# Antibody variants against ribose 5-phosphate isomerase B

The target is bacterial ribose 5-phosphate isomerase B: MYFSSIPPPNRKDTKKVSAPEGIIAIGSDHAGFELKEFIKETLTQKGIPYKDMGTDSAGSVDYPLYAGRVARAVSAGTHHRGIAICGAGIGASITANRFRRVRAALCVTVEMARLARGHNDANILVMGGRITPKETASEILEAWLSTPFEGGRHKHRIEMIESVNEEQS

The starting antibody Fv, with heavy and light chains each numbered sequentially, is: VH: EVQLVQSGAEVKKPGASVKVSCKASGYTFTDYAIHWVRQAPGQGLEWMGRIIIKKDTTNYAQKFQGRVTMTRDTSISTAYMELSRLRSDDTAVYYCARGLFDYWGQGTLVTVSS VL: QSVLTQPPSVSEAPRQRVTISCSGSSSNIGDYGVHWYQQLPGKAPKLLIYYSSERPAGVSDRFSGSKSGTSASLAISGLQSEDEADYYCAAFDNSTIGTVFGGGTKLTVL

Modelled complex:
Amino acid sequence: MYFSSIPPPNRKDTKKVSAPEGIIAIGSDHAGFELKEFIKETLTQKGIPYKDMGTDSAGSVDYPLYAGRVARAVSAGTHHRGIAICGAGIGASITANRFRRVRAALCVTVEMARLARGHNDANILVMGGRITPKETASEILEAWLSTPFEGGRHKHRIEMIESVNEEQS
Amino acid sequence: EVQLVQSGAEVKKPGASVKVSCKASGYTFTDYAIHWVRQAPGQGLEWMGRIIIKKDTTNYAQKFQGRVTMTRDTSISTAYMELSRLRSDDTAVYYCARGLFDYWGQGTLVTVSS
Amino acid sequence: QSVLTQPPSVSEAPRQRVTISCSGSSSNIGDYGVHWYQQLPGKAPKLLIYYSSERPAGVSDRFSGSKSGTSASLAISGLQSEDEADYYCAAFDNSTIGTVFGGGTKLTVL
Repeated sequence: MYFSSIPPPNRKDTKKVSAPEGIIAIGSDHAGFELKEFIKETLTQKGIPYKDMGTDSAGSVDYPLYAGRVARAVSAGTHHRGIAICGAGIGASITANRFRRVRAALCVTVEMARLARGHNDANILVMGGRITPKETASEILEAWLSTPFEGGRHKHRIEMIESVNEEQS
Repeated sequence: EVQLVQSGAEVKKPGASVKVSCKASGYTFTDYAIHWVRQAPGQGLEWMGRIIIKKDTTNYAQKFQGRVTMTRDTSISTAYMELSRLRSDDTAVYYCARGLFDYWGQGTLVTVSS
Repeated sequence: QSVLTQPPSVSEAPRQRVTISCSGSSSNIGDYGVHWYQQLPGKAPKLLIYYSSERPAGVSDRFSGSKSGTSASLAISGLQSEDEADYYCAAFDNSTIGTVFGGGTKLTVL
């Protein structure tokens, strides 16, 4: 799973214009397609831009391809946040967390989304299209979007994530 | 029922400013962005900008940067668009619209004449 | 330069089918799809199609949309005199971080 990734270029040196915050990368397999389309609508209503990484229909596809596109974008830093959706969310979460610097959190409750953001600085929200009703997904999304990372002792812990599987002494 | 109700028509002289209001009802105002779009007589739709109501953050079309200000008052579910240093080619109908442009206000005619 | 291009006008006979095209770029339609609006004379625009092919509740299934690459189409079948209107496409554009509209297409039902 370890591969060299290139941090995004530093684009913040011209601070007087509000540079784009970054566009949320969103992707799903076929089982997550309907929920993904609802989340896109919700983001648009909120005024928050996204880039849809696929899939683009309900036709059967393999979730690692689309969760991987989202995770790669966040890992490379071309997108600061992502959303990945499959049937239960489990496969997308497993796939996304194989990428360095990705902290993907499967959230089935609003409290999980708050904690993933506040404590874990989660940069990919994962949901299951067969599990989470649209109303609950909207509440989960709002919590994920609005909850800041708390920092402090949590910062040290999330920094350790990138080193725990290294073969170092 | 979702409604966006705008303030009434205005007549302004060149160099003045205009502030158009857009009162929202029938939904949770802070959950949606508001866009402003204008349409000059006989012309197409022109996006001016949007405000993310919850965050009070704005993004303006380059053409209007420096002349437009979009604000909101969440206590009365109302968005505002102010356009300054008006000139005759700012004569248009000004619309507010909800985030996906699924609901539009009725439009506010602003006439700029010398 | 993200400009959505529509024909200025189209016309067709009643009960026939017409399509209205919208041409953009990878920074707008290509990445974000397109929305379609109907504007009757003297009225505010009304959403017909969002995300290239979705119909909101209350919009007749005579209206349909599609996207291919950086281009999109609105199709109206079974044309009726009440369909005479201006039709606009719109898309988010990531180069300007804003919405762009097409120039509009006037539909005449002959």

All structures and outcomes here are computed predictions, and none has been confirmed by experiment.

(1) In predicted binding, the heavy K54→M mutant is impaired relative to the starting design, which remains our baseline. The lysine, in CDR-H2, lies against target E142 and forms a salt bridge with it. Methionine has a similar reach but no charge, and the mutant cannot be placed reliably on the target. The likely reading is that, in this background, the loop depends on the charge pair.

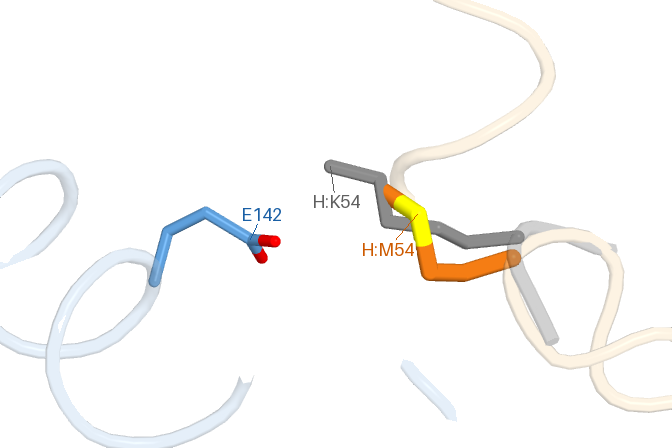
Heavy K54→M beside target E142, with the mutant laid onto the baseline pose, the old side chain in gray, the new one in orange and the target in blue. Only one of the repeated predictions is pictured each time, with dashes for its possible hydrogen bonds; the discussion ignores those that don't recur across predictions.

(2) The binder is changed by light Y50→F, and a large loss of predicted binding follows. This framework tyrosine only grazes target E41, and the replacement removes nothing but its hydroxyl, yet the mutant has no dependable pose. The hydroxyl may support a polar arrangement at the edge of the site, though so slight a contact does not explain so large an effect. The tyrosine stays.

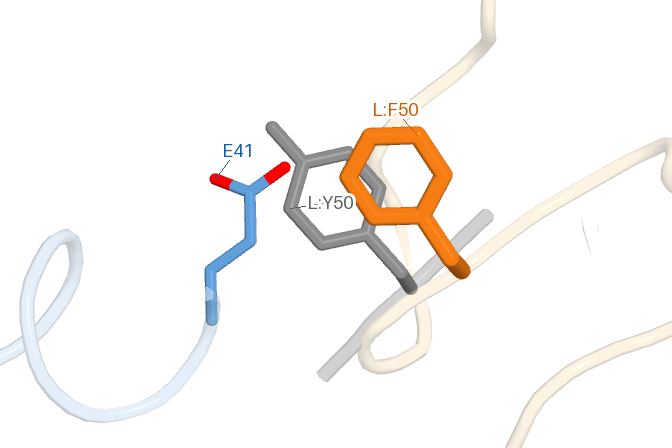
Light Y50→F, shown with target E41.

(3) If heavy G99→V is built into the baseline, the target is predicted to find it a much looser partner. The glycine sits in CDR-H3, just within reach of target T44 and Q45. With valine there, the position of the antibody becomes uncertain. A β-branched side chain probably lacks room so near the target helix, or else the loop needs a backbone conformation that glycine adopts more easily. The replacement is dropped.

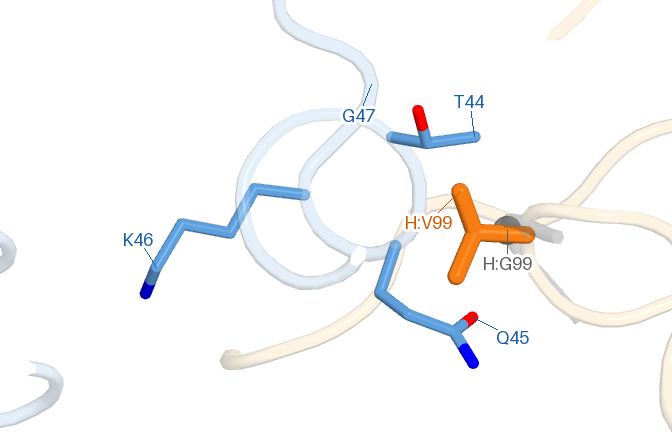
Heavy G99→V laid onto the baseline pose, with target T44, Q45, K46 and G47.

(4) For the light E54→K mutant, we would expect binding to be stronger than the baseline's. The glutamate in CDR-L2 has no persistent partner, whereas the lysine forms a salt bridge with target E37. This target helix also carries E41, so exchanging a negative charge for a positive one plausibly suits the whole patch. Elsewhere, heavy R50 gains a salt bridge with target E21, and light I97 loses its packing against target P20. Light K54 is carried forward into the new baseline.

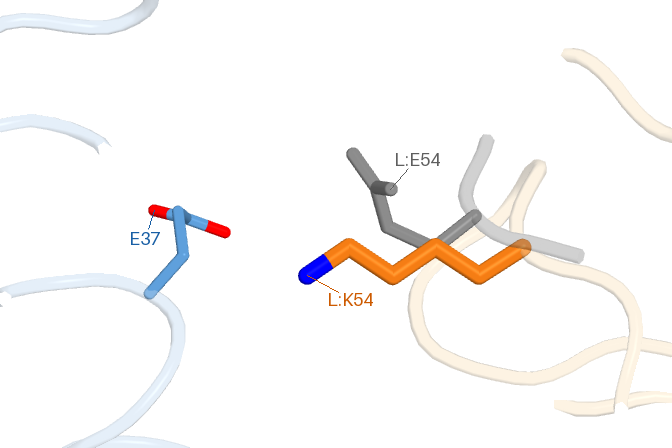
Light E54→K, shown with target E37.

(5) Carrying heavy R98→Q, the binder is predicted to attach far less firmly. The arginine, at the base of CDR-H3, makes only glancing contact with target Q45, and the glutamine mutant yields no trustworthy model of the complex. Direct contact hardly accounts for that. Arginine at this position often braces the loop in antibodies, and a shorter, neutral side chain may fail to do so. The baseline keeps its arginine.

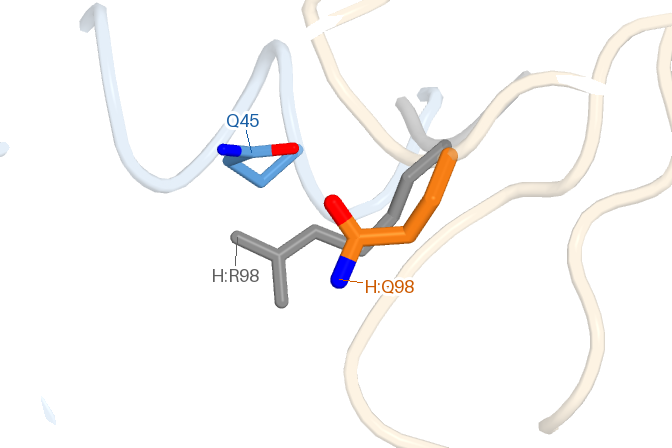
Heavy R98→Q superposed on the baseline pose, near target Q45.

(6) As for modelled binding, the light F92→R mutant is severely impaired. In the baseline, this CDR-L3 phenylalanine rests on target P49, a typically favorable pairing of an aromatic face with a proline ring. Arginine puts a flexible, charged group in that spot, and no clear binding mode emerges. Lost ring packing and the cost of burying a charge could both contribute, and the phenylalanine is retained.

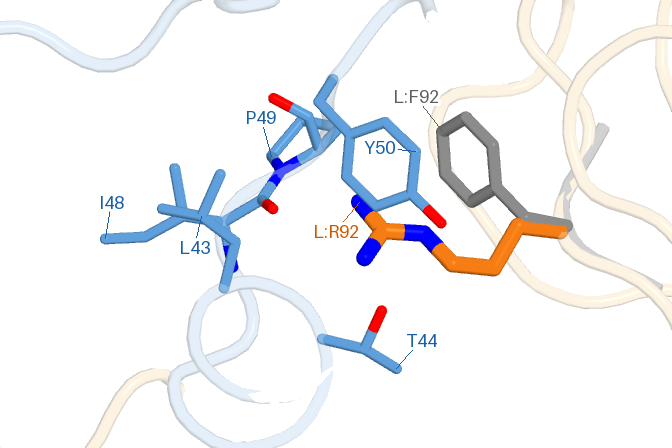
Light F92→R laid onto the baseline pose, with target L43, T44, I48, P49 and Y50.

(7) The next replacement is heavy K55→W, and what follows is an enhancement of predicted binding. The CDR-H2 lysine merely brushes target L145. Tryptophan spreads across target V17, S18, A19 and P20 and also meets I48, L145 and S146. The broad indole seems to cover a largely nonpolar surface that lysine leaves unused, enough to outweigh the loss of the salt bridge between heavy R50 and target E21. The baseline now holds both heavy W55 and light K54.

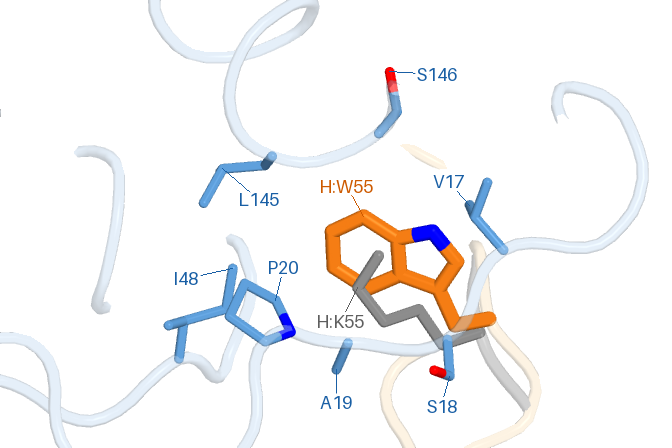
Heavy K55→W among target V17, S18, A19, P20, I48, L145 and S146.

(8) With heavy A33→W engineered in, the antibody is expected to be a far looser partner for the target. The alanine, in CDR-H1, makes a main-chain hydrogen bond to the backbone of target Q45, which requires the chains to approach closely. The tryptophan mutant has no well-defined placement, most likely because its bulk prevents that approach. The baseline is unchanged.

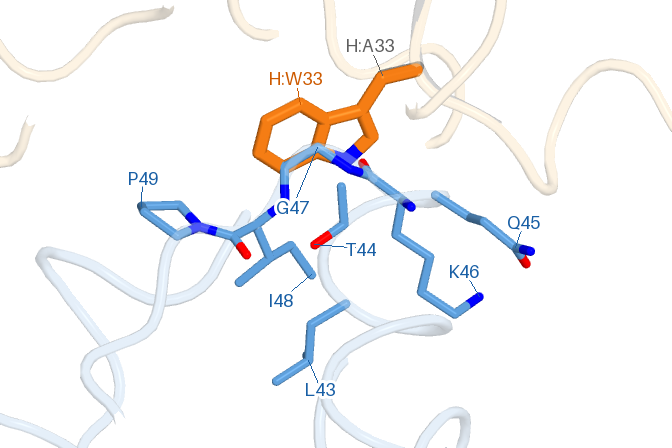
Heavy A33→W superposed on the baseline pose, with the target stretch from L43 to P49.

(9) For light G98→Q, we would expect binding on par with the baseline's. Neither glycine nor glutamine at this CDR-L3 position holds a lasting contact with the target. Other residues do lose interactions: light Y51 gives up its hydrogen bonds to target Y50 and the backbone of target K40, and light K54 its salt bridge with target E37. Those particular bonds therefore appear dispensable here, and the benefit of light K54 may owe more to its charge than to a fixed partner. The glutamine is not kept.

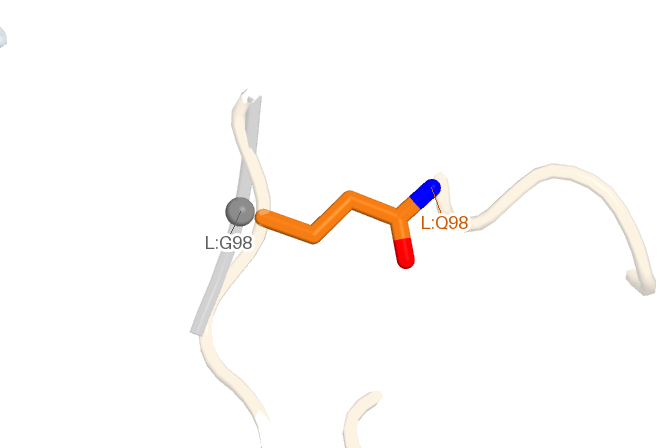
Light G98→Q, with no target residue near enough to be drawn.

(10) Carrying heavy K54→M, the current baseline is predicted to attach much more firmly. The salt bridge with target E142 goes, methionine settles against target L145 and S146, and the pose shifts. Heavy A33 moves its backbone hydrogen bond from target Q45 to K46, which also gains a backbone hydrogen bond with heavy D31 and packing from heavy Y32. Heavy R50 and I52 lose their contacts with target G47.

This is the replacement that fares worse in mutant 1, but light K54 and heavy W55 are now present. Plausibly the neighboring tryptophan anchors CDR-H2 and lets a nonpolar residue pack beside it, although no mutant separates the two background changes. Heavy M54 joins the baseline.

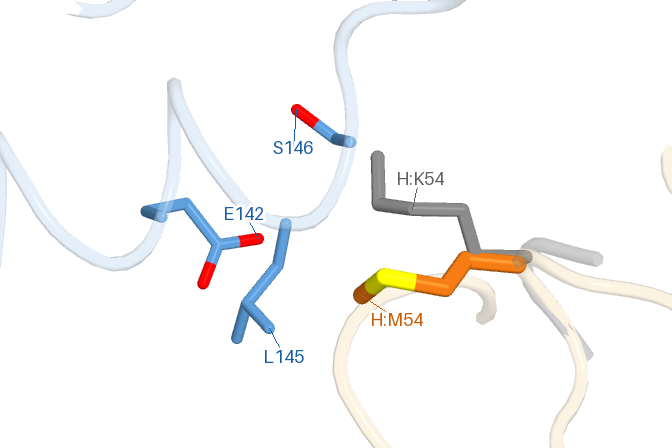
Heavy K54→M with target E142, L145 and S146, the previous binder laid onto the mutant's pose.

(11) The binder is altered by heavy Y32→S, and the predicted consequence is a large impairment. The CDR-H1 tyrosine lies across target Q45 and K46. Serine still touches Q45 and hydrogen-bonds to its backbone and side chain, but no longer covers K46. The pose shifts, with heavy A33 returning to target Q45 and heavy D31 losing its bond to target K46. The ring apparently helps hold the loop in register, and the new polar contacts do not make up for it. The tyrosine remains.

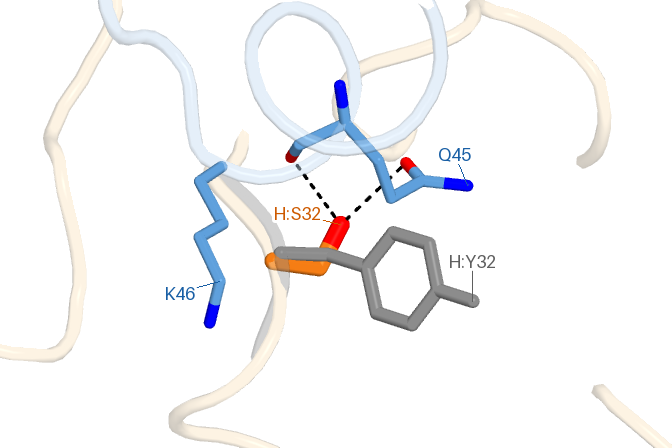
Heavy Y32→S with target Q45 and K46, the baseline laid onto the mutant's pose.

(12) If heavy D31→N is introduced, the target is expected to find an essentially unchanged partner. This CDR-H1 aspartate has a backbone hydrogen bond with target K46 but sits near the like charge of target E142. Asparagine removes the charge and only skims both residues. Relief of repulsion may offset the lost bond, or neither may matter much. The baseline keeps aspartate.

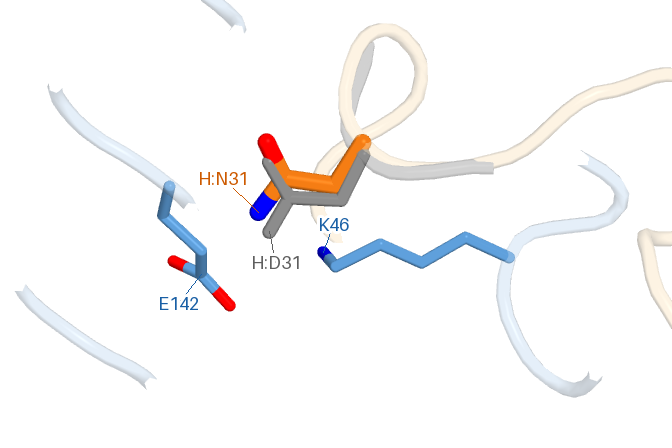
Heavy D31→N, shown with target K46 and E142.

(13) For heavy D31→E, we would expect about the same binding as the baseline's. The longer glutamate packs against target E142, with the two negative charges still close, and the backbone bond to target K46 is no longer seen. Together with the asparagine mutant, this suggests a position that tolerates modest changes in length and charge. The replacement is not carried forward.

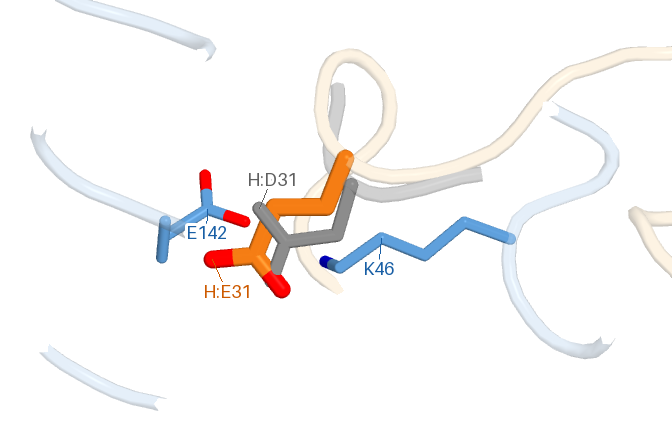
Heavy D31→E, shown with target K46 and E142.

(14) With heavy L100→I, the binder is predicted to attach about as firmly as before. At this CDR-H3 position, both isomers pack against target T44 and Q45 and keep the main-chain hydrogen bond with Q45, so the branching seems unimportant. Light Y50 additionally packs against target E41 and hydrogen-bonds to target Q45, without a net gain. Leucine stays in the baseline.

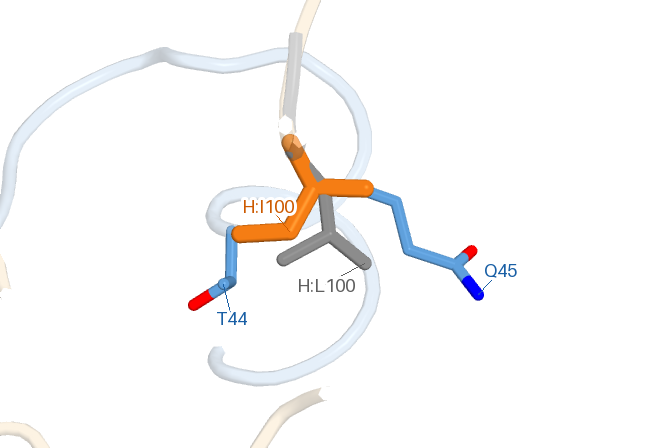
Heavy L100→I, shown with target T44 and Q45.

(15) In computed binding, the heavy W55→Y mutant is impaired. In the baseline pose, the tryptophan contacts target G22, I24, I48, R81 and L145 and hydrogen-bonds to the L145 backbone. Tyrosine keeps that bond and the I48 contact, but otherwise lies on target V17 through P20. The antibody shifts, heavy A33 returns to target Q45, and heavy Y32 leaves target K46, while heavy D31 trades its backbone bond to K46 for a salt bridge. The larger indole seems better able to sustain the baseline pose, and it is retained.

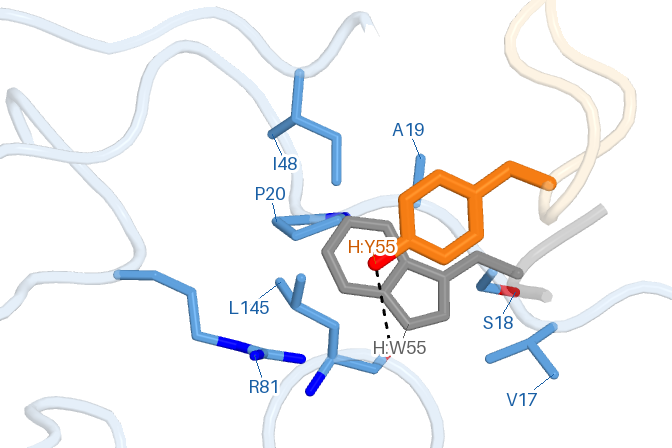
Heavy W55→Y among target V17, S18, A19, P20, I48, R81 and L145.

The best design overall is mutant 10, which combines light E54→K, heavy K55→W and heavy K54→M and is predicted to bind far better than the start, with a confidently modelled interface. Its sequence is: VH: EVQLVQSGAEVKKPGASVKVSCKASGYTFTDYAIHWVRQAPGQGLEWMGRIIIMWDTTNYAQKFQGRVTMTRDTSISTAYMELSRLRSDDTAVYYCARGLFDYWGQGTLVTVSS VL: QSVLTQPPSVSEAPRQRVTISCSGSSSNIGDYGVHWYQQLPGKAPKLLIYYSSKRPAGVSDRFSGSKSGTSASLAISGLQSEDEADYYCAAFDNSTIGTVFGGGTKLTVL

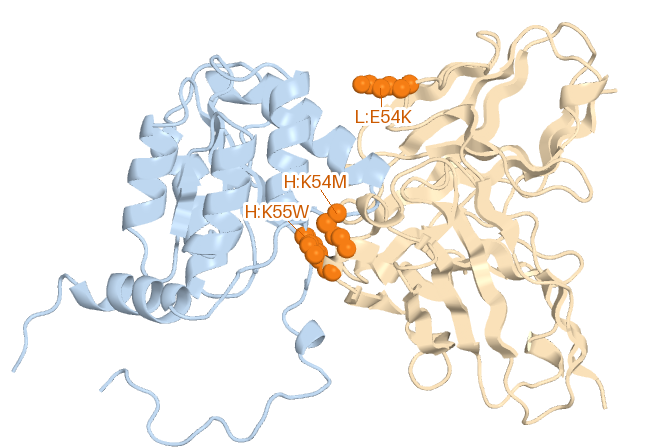
The whole final complex, with the target in pale blue, the binder in pale orange and the side chains that differ from the start as orange spheres.

The predictions favor a binder that fits closely around the target stretch from T44 to P49 and extends its nonpolar packing toward target L145. In CDR-H2, that means tryptophan at heavy 55, ahead of tyrosine or lysine. Methionine is preferred at heavy 54 once heavy W55 and light K54 are present, while lysine does better in the starting background. Aromatic rings are favored at heavy 32, over target Q45 and K46, and at light 92, on target P49. Either leucine or isoleucine serves at heavy 100, and a positive charge at light 54 suits the acidic patch of target E37 and E41.

The predictions disfavor bulk at heavy A33 and G99, where the antibody runs close to the target. They also argue for keeping heavy R98 and light Y50, however marginal their contacts look. Heavy 31 and light 98 accept the replacements tried, but offer no predicted gain.